# Substitutions in a nanobody against a cold shock domain protein

Our target was a cold shock domain-containing protein from Pedobacter.

Target sequence: MRTGIILSYNRAARYGFVKDINGQKIRFYNEDPLTFFQRLDVVRFRIAFIGSCLRAVNVIHVIDKHGKTISMRTMIN

Starting nanobody: QVQLQESGGGLVQAGGSLRLSCAASGSISSGNPMGWYRQAPGKQREFVAISFAKITEYAGSVKGRFTISRDNAKNTVYLQMNSLEPEDTAVYYCNVLKDLTFYWGQGTQVTVSA

Co-folded model of the target and the binder:
């Protein structure tokens, strides 16, 4: 599993981009109908090739010890 | 445990520049996100910039004027602030995420006079 941050997320189309720790911008499709992403959410994911294209799959939020999602956008409270 | 120390704040006239520094103690690497945040009087603390490995991102209000940089050998992150405006007046905080925990510095005051 890799760690990265959400660069963008289109809520209607349910896809977006992550940036991993190597600076790679990778497309993903949201696999969980109950979850939405926002820019700067910290996520974990796997890499897959679908056809000849690199994709981020199994994209999930990183959760703190209190069960709250971690985001670099809203760090206080 | 991580301790953070900000420095470089002060009083500057509008249009001026300041460079903030934030030195971290303890074991951290480029894989630990470090960020800058600010809080103006009567407002909530807001995101300014983040450095995370090869990732840099900025708040829209500072993009083009502020630059984050990082010296991993010194465990230090910098914020170069150019073209300062009175609206940039705030206490600036540095943080780091390590072991799913945020550690915060004490803050450094930046005051931009008209």
């Amino acid at each position: 599993m890799r760690t990265g941050i959400i660069l963008s997320y289109n809520r209607a189309a349910r896809y977006g981009f992550v940036k991993d720790i190597n600076g790679q911008k990778i497309r993903f499709y949201n696999e969980d109908p109950l979850t939405f992403f926002q820019r700067l959410d910290v996520v974990r994911f796997r890499i897959a090739f679908i056809g000849s294209c690199l994709r981020a799959v199994n994209v999930i939020h990183v959760i703190d010890k209190h069960g709250k999602t971690i985001s670099m956008r809203t760090m206080i409270n | 445990q991580v301790q953070l120390q900000e420095s470089g704040g002060g009083l500057v006239q509008a249009g001026g520049s300041l460079r903030l520094s934030c030195a971290a103690s303890g074991s951290i690497s480029s894989g630990n996100p470090m960020g800058w945040y600010r809080q103006a009087p009567g407002k909530q603390r807001e995101f300014v910039a983040i450095s995370f490995a090869k990732i840099t991102e900025y708040a829209g209000s500072v993009k083009g004027r502020f630059t984050i940089s990082r010296d991993n050998a010194k465990n230090t992150v910098y914020l170069q602030m150019n073209s300062l405006e009175p609206e940039d007046t705030a206490v600036y905080y540095c943080n780091v995420l390590k072991d799913l925990t945020f550690y915060w510095g004490q803050g450094t005051q930046v005051t931009v006079s008209a």

Every structure and every change in binding described here was predicted by computation, and none was confirmed by measurement.

## 1. Tryptophan at 95

We began with tryptophan in place of the binder's Asn95, a framework residue that only grazed the target's Met72 and Met75. This candidate was predicted to perform far worse than the reference, meaning the best design so far, here the starting one. It had no reliable bound position, perhaps because the large ring did not fit.

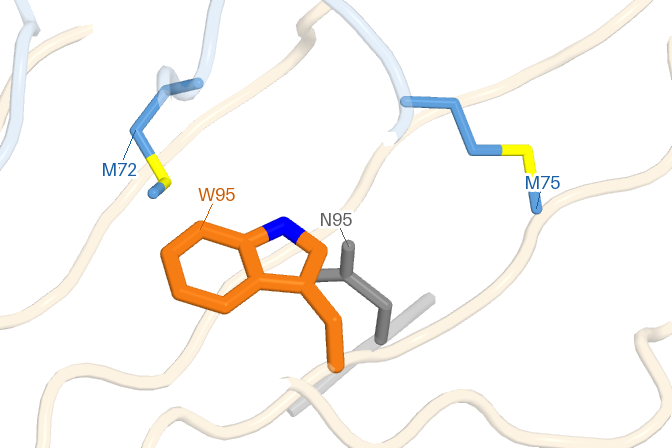
Tryptophan in place of Asn95 near target Met72 and Met75, with the old side chain gray, the new one orange and target residues blue. Throughout, dashed lines are the polar contacts of just the one model drawn; the text counts only contacts that most of the models share.

## 2. Threonine at 95

Next came threonine in place of the same Asn95, beside those two target methionines. The variant was predicted to associate far less readily than the reference. Again no dependable complex emerged, so bulk alone could not explain both results. Asparagine may have supported the nanobody's local structure.

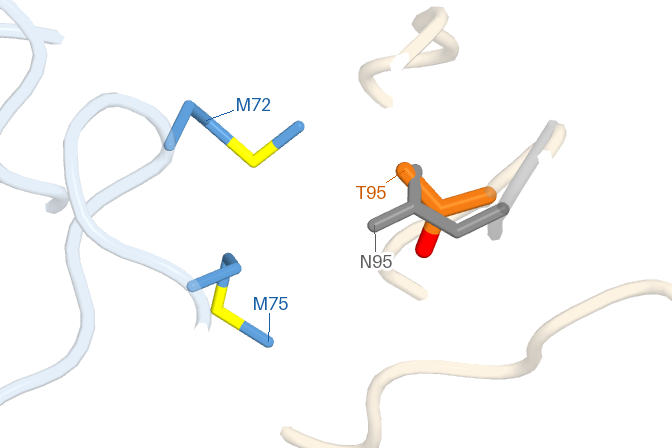
Threonine in place of Asn95, with target Met72 and Met75.

## 3. Phenylalanine at 100

In the binder's CDR3 loop, phenylalanine went in place of Leu100, which rested on the target's Ile70. Predicted affinity fell sharply. The nanobody could not be placed with confidence, and a rigid ring may have been too large for this spot.

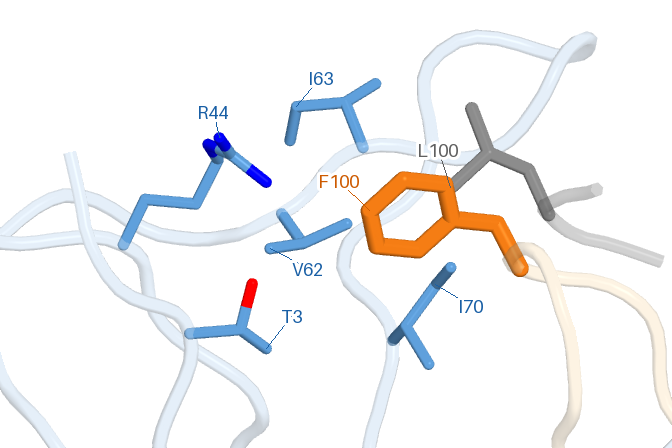
Phenylalanine in place of Leu100, with target Val62, Ile63 and Ile70.

## 4. Histidine at 52

Over in CDR2, histidine went in place of Phe52, which lay against the target's Thr3, Gly4, Ile5 and Ile21. This greatly weakened the modelled interaction. No convincing bound arrangement remained, possibly because a smaller, more polar ring suited that largely nonpolar patch poorly.

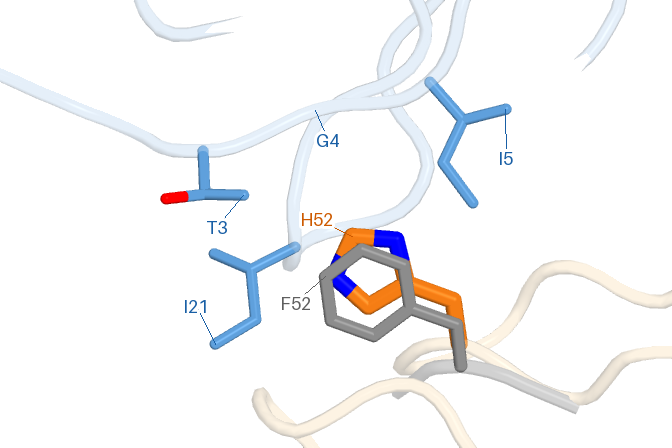
Histidine in place of Phe52, with target Thr3, Gly4, Ile5 and Ile21.

## 5. Isoleucine at 52

What about isoleucine in place of Phe52, over the same target patch? This form was predicted to perform far worse than the reference. Its placement was also uncertain, suggesting that the site needed phenylalanine's size or flat shape as well as its hydrophobicity.

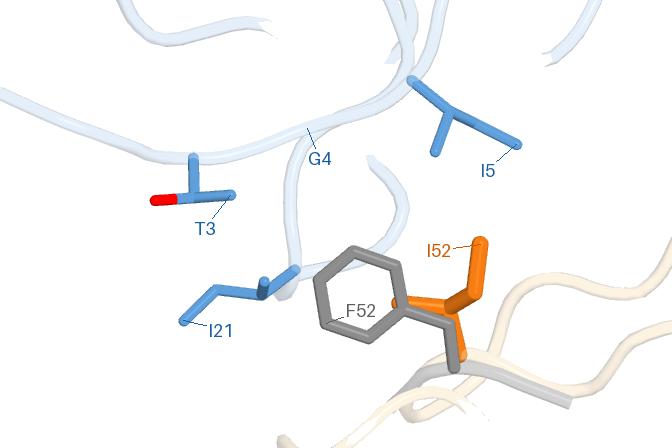
Isoleucine in place of Phe52, overlaid on the earlier design's pose, with target Thr3, Gly4, Ile5 and Ile21.

## 6. Valine at 50

Still in CDR2, valine went in place of Ile50, which pressed on the target's Met72. The variant was predicted to associate more readily and became the reference. Valine still reached Met72, while the binder's Phe47 lost contact with the target's Arg73. Trimming one carbon may have eased crowding, though the contacts offered no clear explanation.

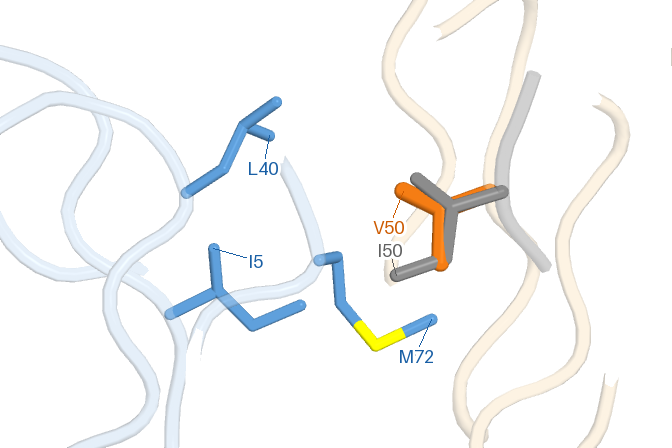
Valine in place of Ile50, with target Ile5, Leu40 and Met72.

## 7. Methionine at 33

In CDR1, methionine went in place of Pro33, another partner of the target's Met72. Computed affinity fell. Methionine kept that contact and added the target's Ile5 and Val42, and the binder's Gln44 and Trp104 picked up target Met75 and Ile76, respectively. The binder's Phe52, however, came off Ile5. Extra contacts were no guarantee of improvement, and the cause of the decline was unclear.

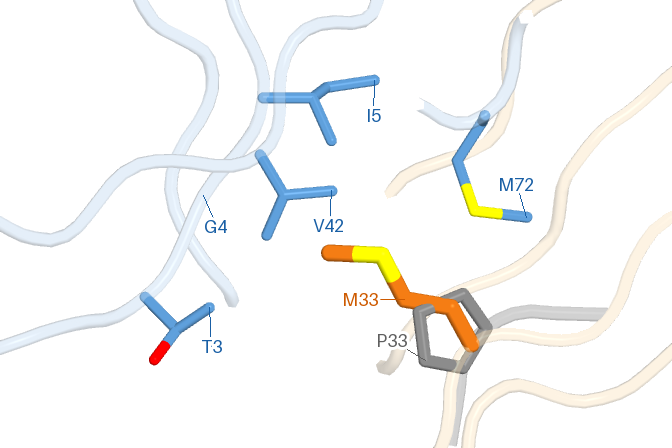
Methionine in place of Pro33, with target Ile5, Val42 and Met72.

## 8. Methionine at 55

Then came methionine in place of Ile55, a CDR2 residue nestled against the target's Ile5, Lys19, Asp20 and Ile21. This weakened the predicted interaction. Methionine touched target Ile5, Leu7 and Lys19, and the nanobody shifted. Despite some new contacts, its Phe52 left the target's Thr3, and its Lys54 lost a backbone hydrogen bond to the target's Ile21. That displacement of CDR2 was a plausible cause.

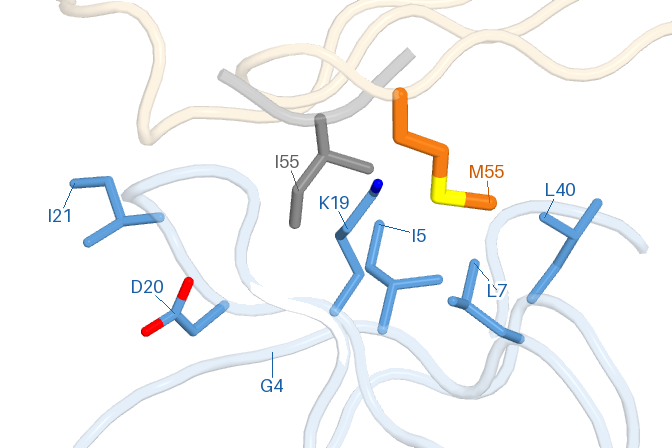
Methionine in place of Ile55, with target Ile5, Leu7, Lys19, Asp20 and Ile21.

## 9. Glycine at 53, methionine at 55

This candidate paired methionine in place of Ile55 with glycine in place of Ala53, a CDR2 neighbor that also leaned on the target's Ile21. It was predicted to perform better than the reference, and both substitutions were carried forward.

Gly53 only brushed Ile21, and Met55 lay on target Ile5 and Lys19. The binder's Pro33 gained target Ile5, and its Phe52 gained target Asp20. Only glycine separated this candidate from the previous one, so losing the methyl group probably let the loop accommodate methionine.

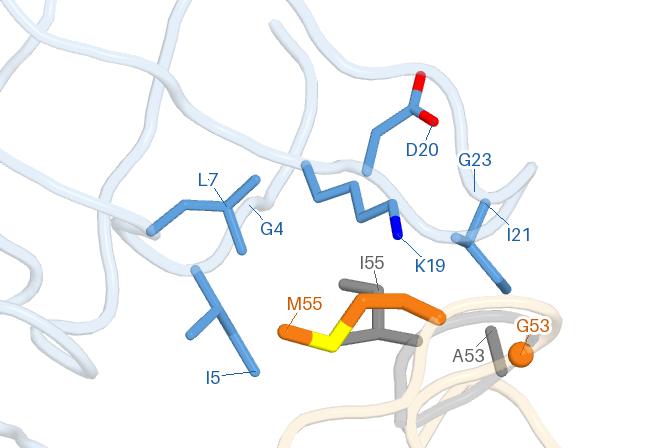
Glycine in place of Ala53 and methionine in place of Ile55, with target Ile5, Lys19, Asp20 and Ile21.

## 10. Methionine at 33

Methionine in place of Pro33 came up again, with the proline now touching the target's Ile5 and Met72. The variant was predicted to associate more readily and became the reference.

Met33 spanned target Gly4, Ile5, Val42 and Met72. The binder's Phe52 again left Ile5, but this time its Glu57 gained that residue, its Met55 reached target Gly23, and its Thr56 backbone hydrogen-bonded to target Lys19. One substitution had thus given opposite results, apparently because the altered CDR2 changed how methionine fitted.

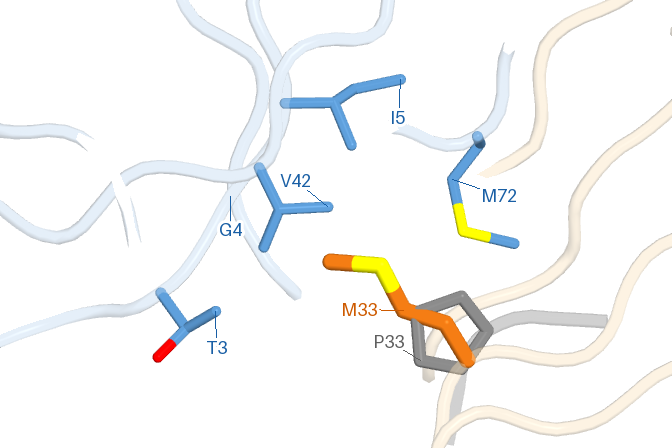
Methionine in place of Pro33, with target Gly4, Ile5, Val42 and Met72.

## 11. Leucine at 52, isoleucine at 97

Here leucine went in place of Phe52, which now covered the target's Thr3, Asp20 and Ile21, and isoleucine in place of CDR3's Leu97, which touched target Ile70. Predicted affinity fell steeply. Leu52 no longer reached Asp20, and Ile97 traded Ile70 for target Met72. Losing the ring was a likely cost, given the earlier results, but either substitution could have contributed.

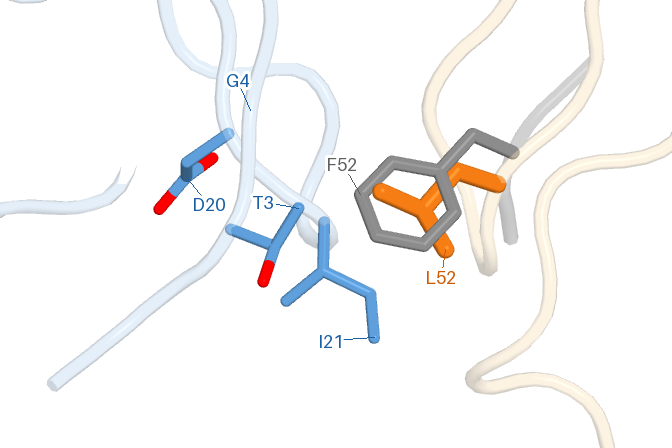
Leucine in place of Phe52, with target Thr3, Gly4, Asp20 and Ile21.

## 12. Arginine at 30

Back in CDR1, arginine went in place of Ser30, which just skimmed the target's Ile21. This left the modelled interaction about the same, and the reference stood. Arginine also only skimmed Ile21, and its charge apparently found no partner.

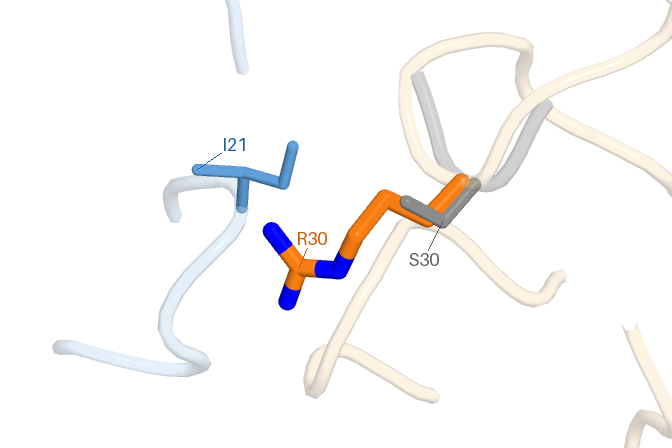
Arginine in place of Ser30, with target Ile21.

## 13. Alanine at 53

Now consider alanine in place of the binder's Gly53, restoring the starting residue where glycine lightly touched the target's Ile21. This form was predicted to perform far worse than the reference. Alanine sat more firmly on Ile21, but the binder's Glu57 lost its packing against target Lys19. A loop carrying Met55 seemed to need glycine's small size or backbone freedom.

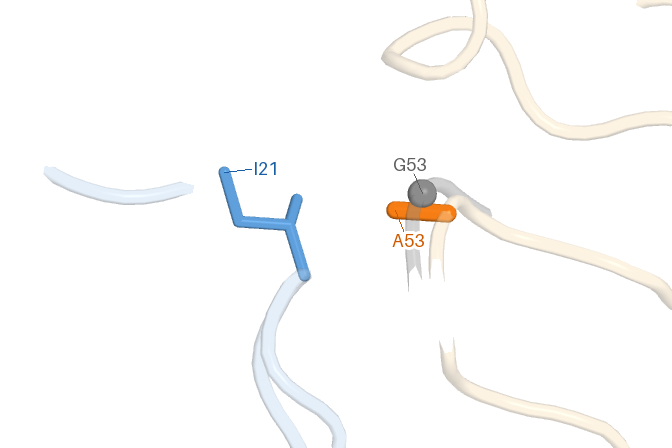
Alanine in place of Gly53, with target Ile21.

## 14. Tyrosine at 35, lysine at 102

Tyrosine went in place of CDR1's Gly35, which scarcely reached the target's Met72, and lysine in place of CDR3's Phe102, which covered target Ile70 and Met72. The variant was predicted to associate far less readily.

Tyr35 met Met72 and Lys102 hydrogen-bonded to the backbone of target Ser71, but the packing from position 102 was gone. The binder's Met33 also lost Met72, and its Leu100 lost Ile70. Crowding by tyrosine, a charge on a hydrophobic patch, or both could have been responsible.

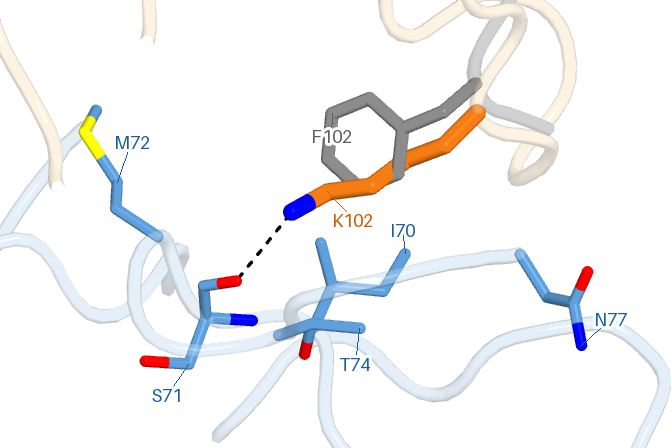
Lysine in place of Phe102, with target Ile70, Ser71 and Met72.

## 15. Tyrosine at 52, arginine at 101

This candidate had tyrosine in place of Phe52, over the target's Thr3, Asp20 and Ile21, and arginine in place of CDR3's Thr101, which had no lasting target contact. Predicted affinity stayed roughly level, and neither was kept. Tyr52 preserved the packing and hydrogen-bonded to the Thr3 backbone, while Arg101 remained unengaged. The six-membered ring probably did the same job, and the added bond brought no evident gain in this pairing.

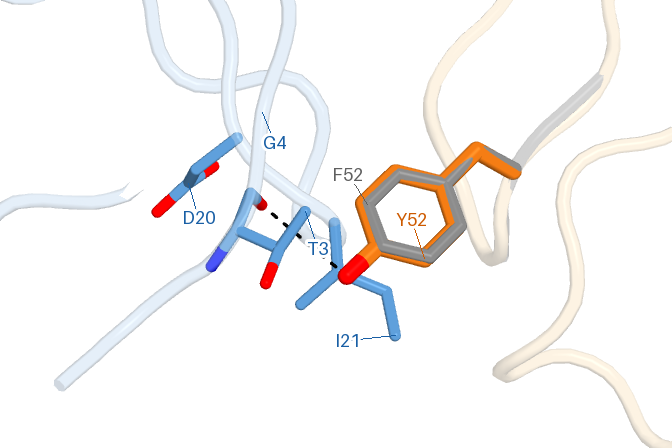
Tyrosine in place of Phe52, with target Thr3, Gly4, Asp20 and Ile21.

## 16. Arginine at 54, histidine at 58

Within CDR2, arginine went in place of Lys54 and histidine in place of Tyr58. Lys54 had touched the target's Asn22 and bonded backbone to backbone with its Ile21, while the Tyr58 backbone bonded to target Arg39. The pair left the predicted interaction essentially unchanged and was not retained. All those contacts survived, and Arg54 added a hydrogen bond to Asn22. Reliance on backbone bonds may have made these positions tolerant.

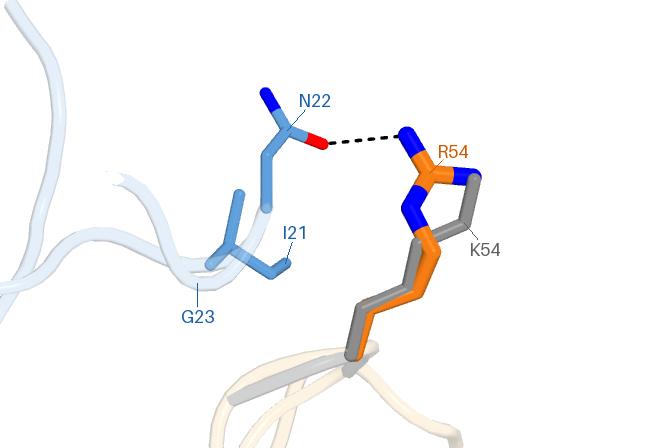
Arginine in place of Lys54, with target Ile21, Asn22 and Gly23.

## 17. Valine at 100

Returning to CDR3, we had valine in place of Leu100, which sat against the target's Ile70. This form was predicted to perform on a par with the reference, so leucine stayed. Valine held Ile70 and added target Asp64, while the binder's Leu97 gained target Val42. The site seemed to accept a smaller aliphatic group more easily than phenylalanine, although that was tried in an earlier design.

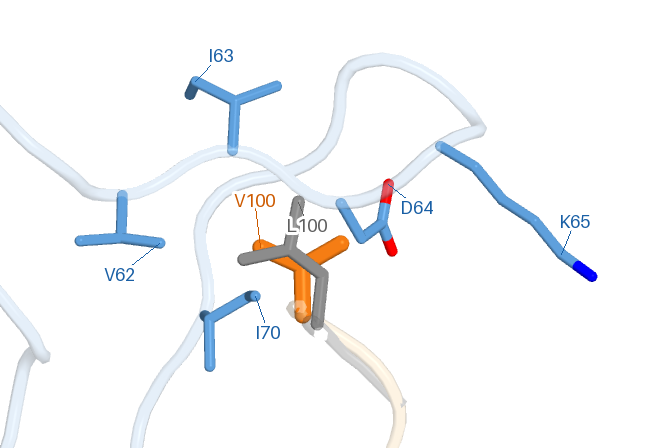
Valine in place of Leu100, with target Asp64 and Ile70.

## 18. Glycine at 54

Then glycine went in place of the binder's Lys54, the partner of target Ile21 and Asn22. The variant was predicted to associate less readily. The backbone bond to Ile21 persisted, but the packing on Asn22 disappeared. A long side chain, whether lysine or arginine, probably helped by covering Asn22, and a second consecutive glycine may also have loosened the loop.

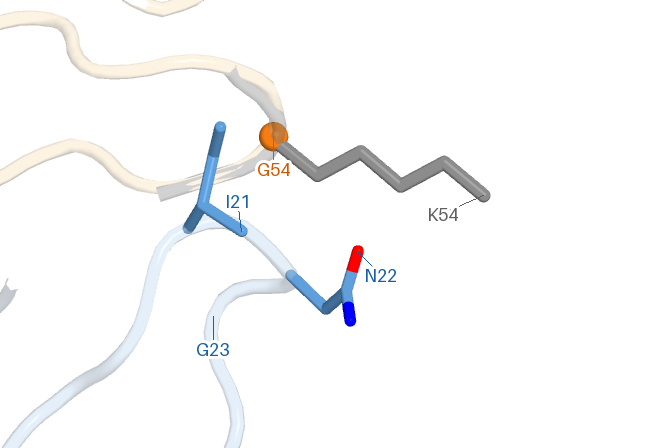
Glycine in place of Lys54, with target Ile21, Asn22 and Gly23.

## 19. Phenylalanine at 30

In CDR1, phenylalanine went in place of Ser30, at the fringe of the target's Ile21. Computed affinity stayed about level, and serine remained. The ring did settle on Ile21, but with arginine also making little difference, this position appeared to matter little.

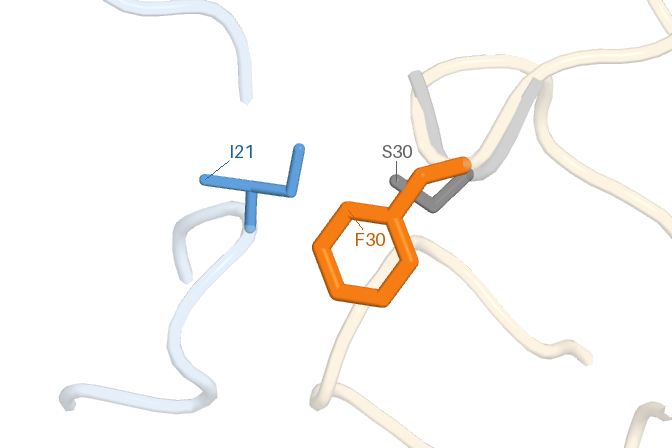
Phenylalanine in place of Ser30, with target Ile21.

## The resulting design and what the predictions favored

The best design overall was candidate 10, carrying Met33, Val50, Gly53 and Met55. It was predicted to bind far better than the starting nanobody, with a confidently modelled interface.

Final sequence: QVQLQESGGGLVQAGGSLRLSCAASGSISSGNMMGWYRQAPGKQREFVAVSFGKMTEYAGSVKGRFTISRDNAKNTVYLQMNSLEPEDTAVYYCNVLKDLTFYWGQGTQVTVSA

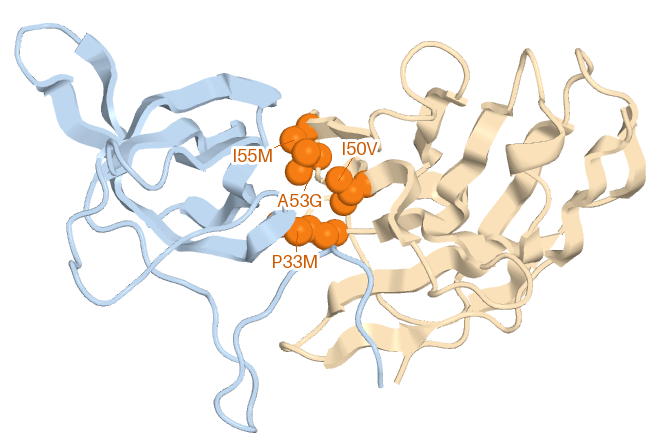
The whole final complex, with the target pale blue, the binder pale orange and side chains that differ from the start as orange spheres.

So what did this target want? The predictions favored hydrophobic cover for its Ile70 and Met72. The binder's Leu97, Leu100 and Phe102 met Ile70, while its Met33, Tyr37, Val50 and Phe102 surrounded Met72, with Tyr37 also bonding to that residue's backbone. Valine was preferred to isoleucine at 50, and leucine or valine served at 100.

Along the target's strands and adjoining loops, the predictions favored a CDR2 with phenylalanine or tyrosine at 52 and a long side chain at 54. Methionine at 55 was favored only alongside glycine at 53, and methionine at 33 only once both were present. Backbone hydrogen bonds from binder positions 54, 56 and 58 lined this edge, and Glu57, never varied, formed salt bridges with the target's Lys19 and Arg39.

In the binder, the predictions argued against tryptophan or threonine at 95, phenylalanine at 100, glycine at 54, losing the six-membered ring at 52, and combining tyrosine at 35 with lysine at 102. They favored side chains that fitted with their neighbors over those that simply added contacts.